The surface covered by this binder lies on a bacterial MaoC-like domain-containing protein, where a largely hydrophobic patch between helices runs beside the exposed edge of a β-strand. The starting 76-residue minibinder laid its first helix on the patch and paired its fourth strand with that edge.

Target sequence: MPEYISLPITRTHLVRYAGASGDFNPLHHDQTFANTIGLQNVIAHGMFIMAIAGEAITSWIGNKNIKKFHSRFLAKTEPVDWDNFENTKDRATIVVKGKVIRLFVENGEKLFECKIVAENLLGSKKLSGSFIAVVTGEPPRDVNE

Starting binder: ENLLFYIIFVAAVVVDAGGDDSEIDLGGVKAKIEYDEDKEEIKILFRDSDSDKILMEVIIDPKTFDVWLYVLEPPN

Predicted complex (target, then binder):
């Protein structure tokens, strides 16, 4: 699969996600709360990182073909600092990589499984998982080719 | 409805329900949360509000930070 690259995650993105999702845990927006529980910074919602991976999948195969999506959260993601953008943008930018690992038939449908990883531009793995989707007329691009 | 829509609302369902048997309407889609005591996992069923068909099942293991989404019926 082609690599999918996010915009650098900002605190404004996290505020918008909190509003859309209803997850107003102060860990995602209040620096003093984050410090109180032993973190050095606010962190992105884990589900926001999964949503970025979902955007990558949609860009690769569209919305209608997916059967299963599994993710495991591996590490916290810090947003960019507005006053130190150049030194913090890479920690906050997510790259989603996908590799087709098998093709198979189940219940008369042609399916493929794709392994995925989301990591920041510093190489820190934030999420790993896989998805299963329907092969549509033409096989998906196989990263192993 | 795209995959992003459901992912956004997984968090909302978990936060709002507090682990009870509540049902939340998300505009044409209903979500019901259950806790599976034997597996120690959270299950969420998304249903079409009109037809009552199950559209998606989500399973969350809070101990391992795994989330599984199973698409059972594409939304119309």

All structures and effects on binding described here were computed from predicted interfaces, not measured. Each step was compared with the reference, the best design up to that point.

The first step combined A12L, F65Q and L69R. Binder Ala12, Phe65 and Leu69 had made backbone hydrogen bonds with target Ser21, Phe73 and Phe69, respectively. Predicted affinity came out far behind the start, and the binder could not be placed reliably. One possible cause was the charged arginine replacing a leucine that had rested on target Met50.

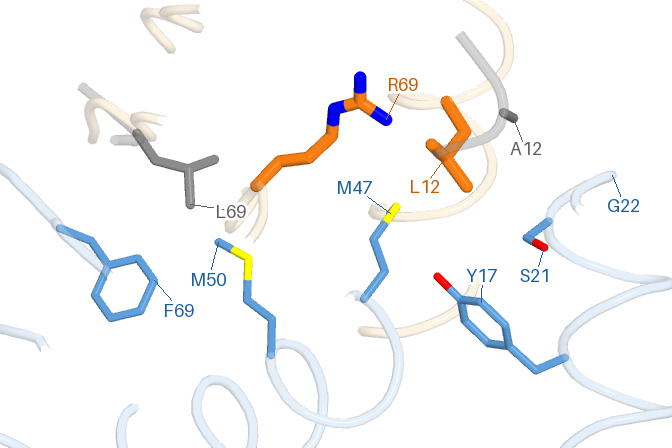
A12L and L69R near target Ser21, Met50 and Phe69, with old side chains gray, new ones orange and target residues blue. Each close-up shows one of several predicted models, with close polar atoms joined by dashes; only those that persist from model to model count as bonds in the text.

Next came A12H and D16S. Binder Ala12 had touched only target Ser21, and Asp16 had no steady partner. According to the prediction, this variant bound better, and it became the reference. His12 hydrogen-bonded to target Tyr17 and Asp23 and lay against Ser21, His45 and Met47, while binder Ser16 bonded to the Ser21 backbone. The binder also shifted, bringing its N-terminus to target Thr58 and Asn63. Histidine probably filled a partly polar site, and removing Asp16 may have eased repulsion from target Asp23.

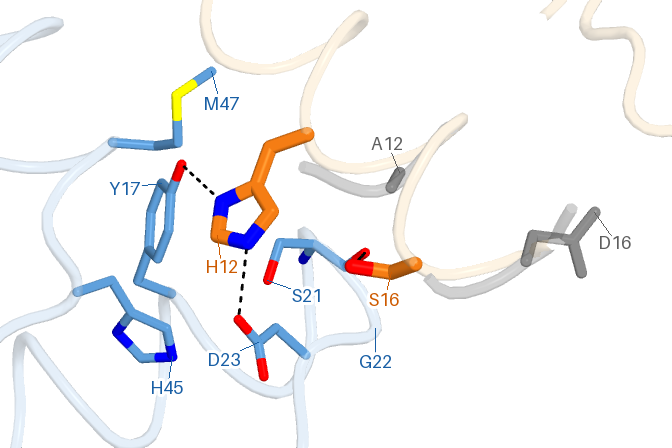
A12H and D16S with target Tyr17, Ser21, Asp23 and His45.

N2S and V58I replaced binder Asn2, which touched target Glu55 and hydrogen-bonded to Thr58, and binder Val58, which had no lasting contact. The pair compromised predicted affinity. The binder moved, Ser2 only grazed target Asn63, and two backbone hydrogen bonds to that residue disappeared. The contacts did not reveal which change caused the movement.

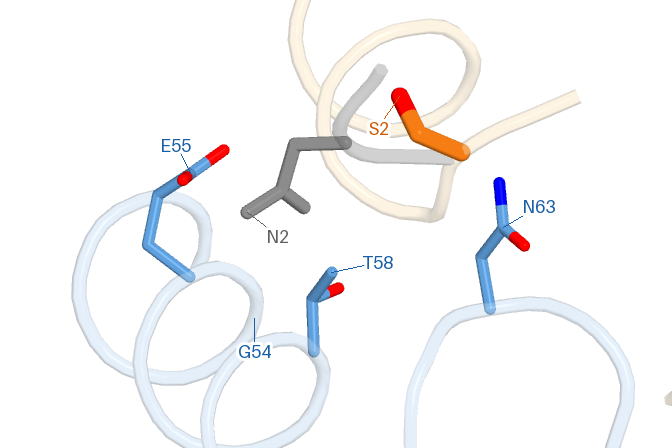
N2S with target Glu55, Thr58 and Asn63.

E1K, F9L and D66K followed. The binder's Glu1 backbone had bonded to target Asn63, its Phe9 had covered target Tyr17, Ala20 and Ser21, and its Asp66 had formed a salt bridge with target Arg72. Computed affinity fell far behind the reference. Positions 1 and 9 kept their contacts, but Lys66 lost a hydrogen bond to target His70 and put a positive charge beside Arg72, making repulsion the likeliest explanation.

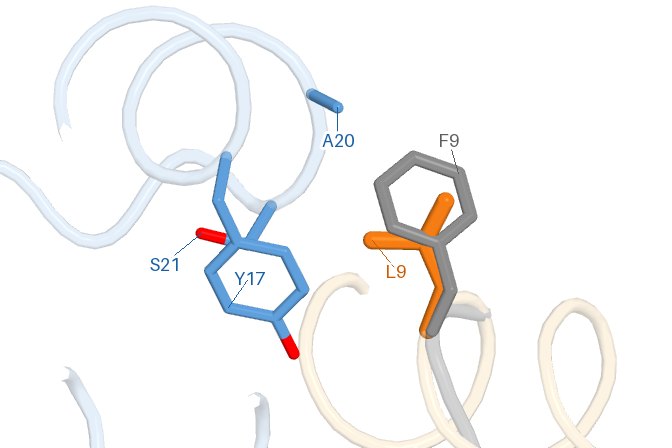
F9L with target Tyr17, Ala20 and Ser21.

L4Q and L69E altered binder Leu4, nestled against target Gly54, Ile57 and Ile66, and binder Leu69, the backbone partner of target Phe69. The variant was predicted to bind far worse. No dependable binding arrangement emerged, plausibly because polar side chains are costly to bury in hydrophobic surroundings.

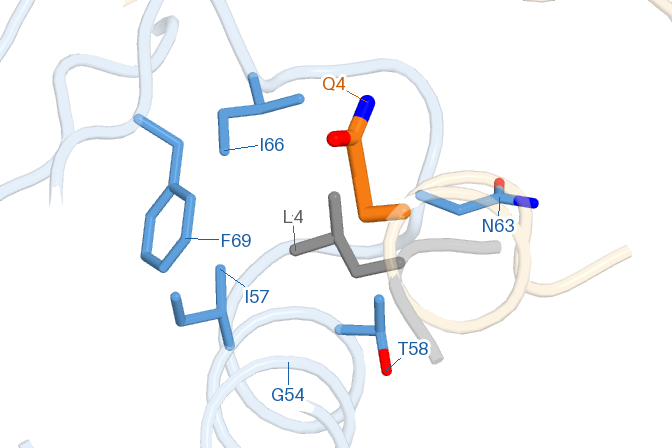
L4Q with target Gly54, Ile57 and Ile66.

L3Y and L69F put rings at binder Leu3, which contacted target Asn63, and at Leu69 in the paired strand. Together they severely compromised modelled affinity. Tyr3 kept the old contacts, and the new phenylalanine added packing against target Met50 and Phe69. The contacts thus left the loss unexplained, although crowding at position 69 was possible.

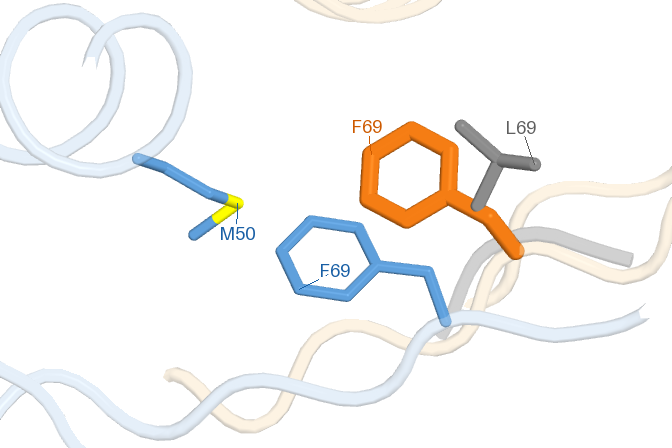
L69F with target Met50 and Phe69.

L4Q was then paired with L69R, again replacing the binder leucines beside target Ile57 and Phe69. Expected affinity came out far below the reference, with no trustworthy placement of the binder. Neither charge at position 69 had worked in this pairing, though the shared glutamine could have accounted for both losses.

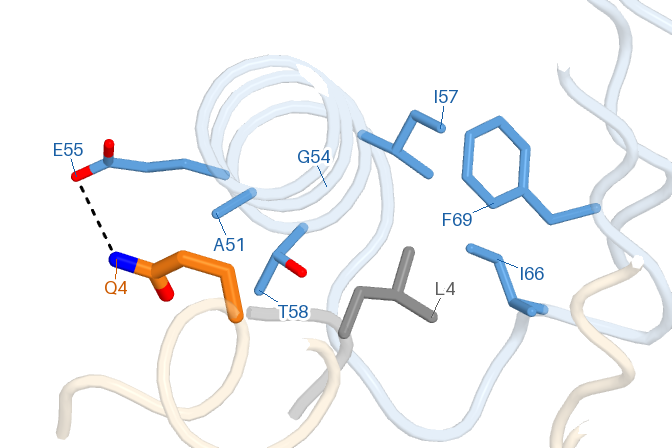
L4Q with target Gly54, Ile57, Ile66 and Phe69.

The next step made L3F, F9L and W68Y. Binder Leu3 had contacted target Asn63, Phe9 the target's Tyr17, Ala20 and Ser21, and Trp68 the target's His70. The prediction had this variant binding better, so all three changes were carried forward. Each new residue kept the same partners. A more comfortable fit was plausible, but the contacts singled out no cause.

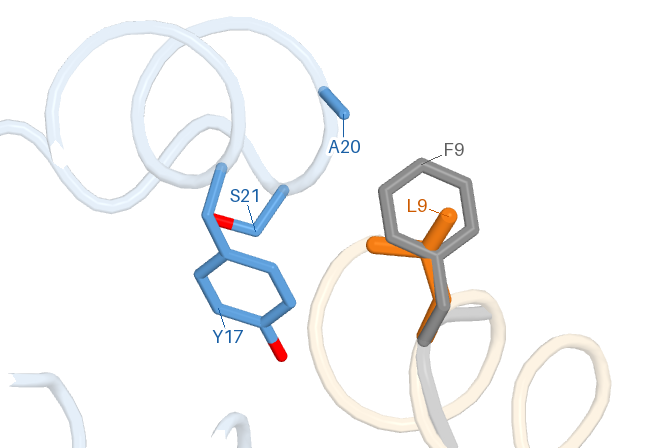
F9L beside target Tyr17, Ala20 and Ser21.

L4M, F5E, S16Y and Y70W came together. Binder Leu4 had sat by target Ile57, Phe5 on target Phe48, Ala51 and Glu55, Ser16 at target Ser21, and Tyr70 on target Lys68. The changes sharply reduced predicted affinity. The binder shifted, with Met4 moving to target Ala51 and Glu55. Binder Glu5 lost steady contact and Tyr16 lacked serine's hydrogen bond, while Trp70 kept its partner. Trading a ring for an acid near target Glu55 probably contributed.

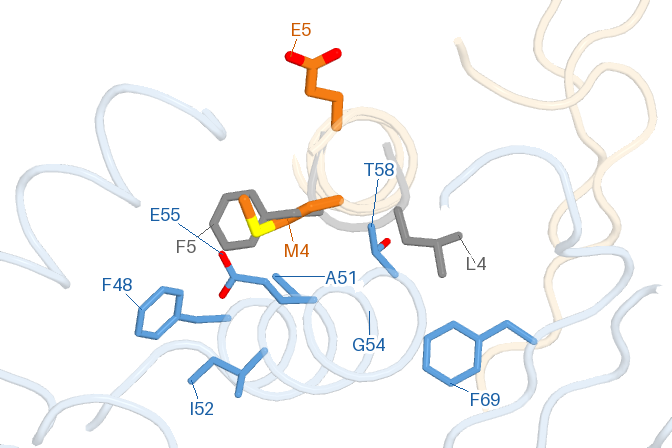
L4M and F5E with target Phe48, Ala51 and Glu55.

F5L, I8Q, V67K and Y70Q spanned helix and strand. Binder Phe5 and Tyr70 had touched target Phe48 and Lys68, respectively, Ile8 had lain among target Met47, Met50, Ala51 and Phe69, and Val67 had also met target Met50. Computed affinity trailed the reference by far, and the complex could not be modelled with confidence. Glutamine at 8 and lysine at 67 likely suited the greasy methionine patch poorly.

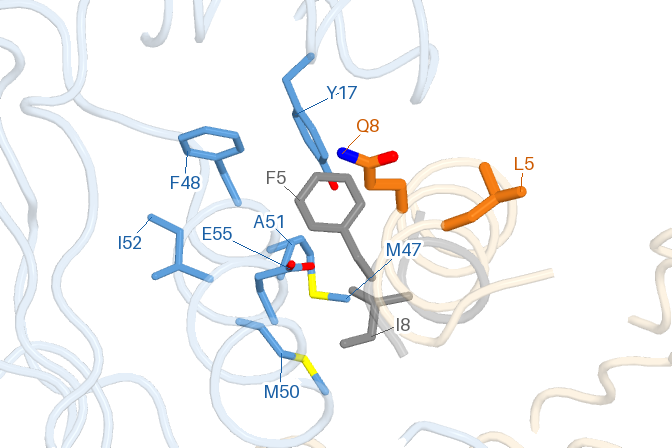
I8Q and F5L with target Met47, Phe48, Met50 and Ala51.

F5A and V71A shortened binder Phe5, on target Phe48, Ala51 and Glu55, and binder Val71, on target Ile66 and Lys67. According to the prediction, binding was far worse. Ala71 kept its contacts, but Ala5 reached only target Ala51, and binder Leu4 lost touch with target Phe69. The smaller side chains presumably buried too little surface.

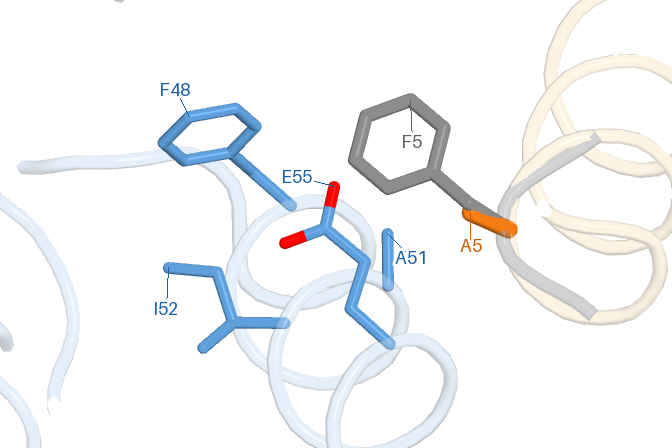
F5A with target Phe48, Ala51 and Glu55.

H12Y and F65K replaced binder His12, hydrogen-bonded to target Tyr17 and Asp23, and binder Phe65, paired with target Phe73. They greatly weakened modelled affinity. Lys65 held the pairing, but the binder shifted and Tyr12 merely brushed target Ser21. Tyrosine was probably too long for the site that histidine had occupied.

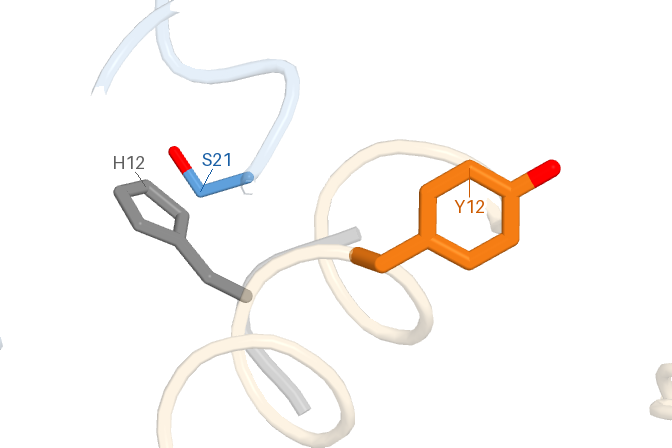
H12Y near target Ser21, with the old binder laid onto the new pose.

L4K, F5Q, I8V and S16A all fell in the binder's helix, where Leu4, Phe5 and Ile8 covered the hydrophobic patch and Ser16 bonded to target Ser21. Predicted affinity ended far behind the reference. In a shifted pose, Lys4 formed a salt bridge with target Glu55, Val8 moved to target Ala20 and Ser21, and Gln5 and Ala16 had no steady partners. One new charge pair apparently could not repay the lost packing.

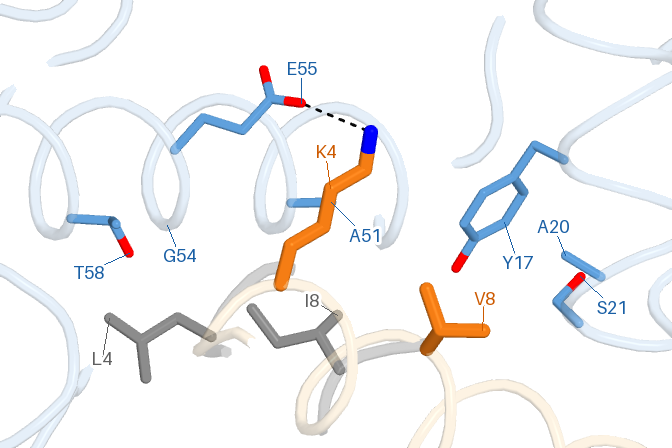
L4K and I8V with target Ala20, Ser21, Ala51 and Glu55.

H12Y was also tried with F65Q, at the binder residues that engaged target Tyr17 and Asp23, and target Phe73, respectively. This variant was computed to bind far worse. Gln65 preserved the strand pairing, while Tyr12, in a displaced binder, made only a backbone hydrogen bond with target Ser21. The repeated loss of histidine's network pointed to H12Y, though it was never tested alone.

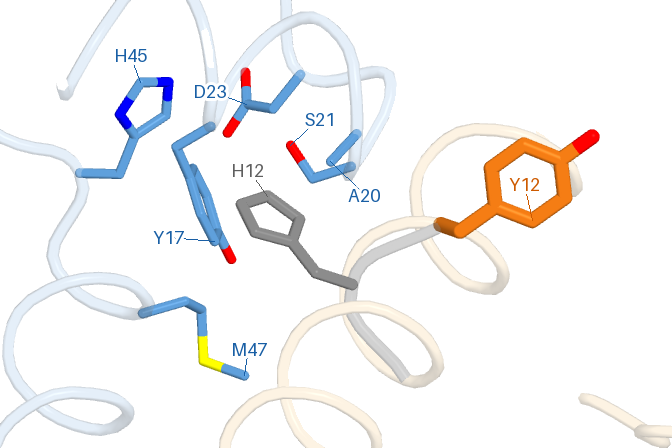
H12Y with target Tyr17, Ser21, Asp23 and His45.

Another step combined N2S, F5Y, V13K and K30R. Binder Asn2 had touched target Glu55, Phe5 the patch around target Phe48, and Val13 target Ser21, while Lys30 had no regular contact. The set boosted predicted affinity and became the reference. Ser2 added hydrogen bonds to target Thr58 and the Gly54 backbone, Tyr5 and Lys13 kept the old partners, and Arg30 gained none. The new bonds may have helped, but N2S had earlier accompanied a loss, so any benefit seemed to depend on context.

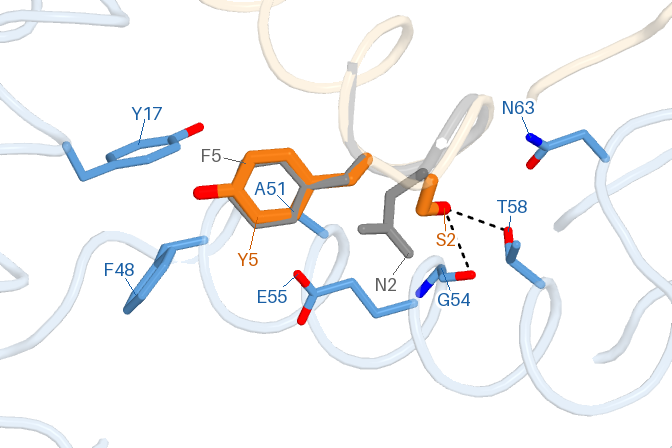
F5Y and N2S with target Phe48, Gly54, Glu55 and Thr58.

I8V, V67P, Y68F and L69I altered binder Ile8, on the methionine patch, and three strand residues that met target Ser71, His70 and Phe69, respectively. Expected affinity came out far behind the reference. Val8 kept its partners, but all three strand positions let go, and binder Glu57 paired with the target's edge instead. Proline, which has no backbone amide hydrogen to donate, most likely broke the original pairing.

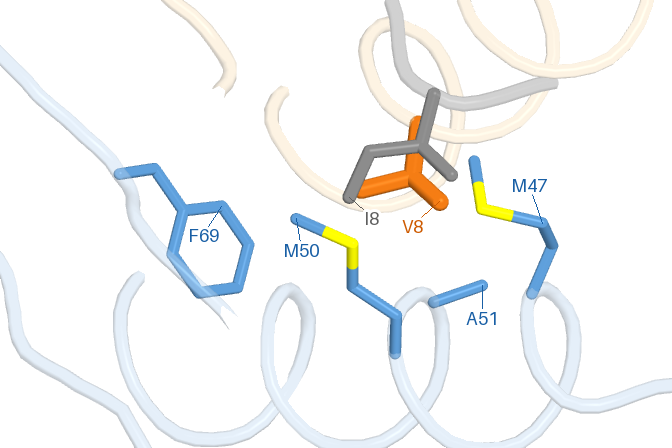
I8V with target Met47, Met50, Ala51 and Phe69.

The best design overall carried N2S, L3F, F5Y, F9L, A12H, V13K, D16S, K30R and W68Y. Its interface was modelled with confidence, and it was predicted to bind far better than the start.

Final binder: ESFLYYIILVAHKVVSAGGDDSEIDLGGVRAKIEYDEDKEEIKILFRDSDSDKILMEVIIDPKTFDVYLYVLEPPN

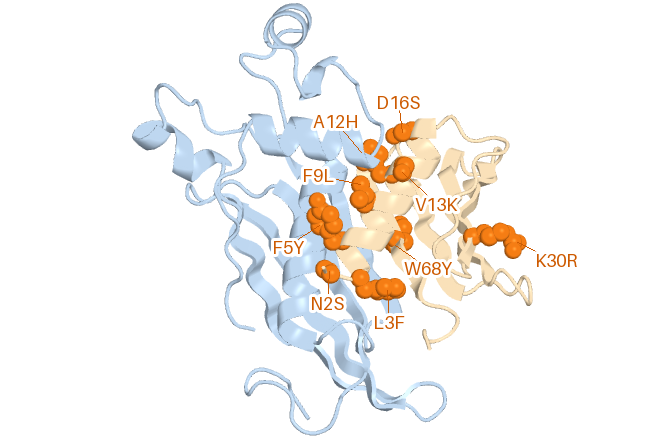
The final complex, with the target pale blue, the binder pale orange and side chains that differ from the start as orange spheres.

Against this target, the predictions favored a binder helix with leucine at 4, an aromatic ring at 5, isoleucine at 8 and leucine at 9 covering the hydrophobic patch. Hydrogen bonds flanked that core, from histidine at 12 to target Tyr17 and Asp23, from serine at 16 to target Ser21, and from the binder's N-terminal residues to target Thr58 and Asn63. They also favored an unbroken binder strand from 65 to 71, with aspartate at 66 facing target Arg72 and aliphatic side chains at 67, 69 and 71.

Because changes came in groups, the warnings about single positions are inferences. The predictions disfavored polar or much smaller residues in the helix core, tyrosine at 12, a positive charge at 66, proline or lysine at 67, and charge or extra bulk at 69.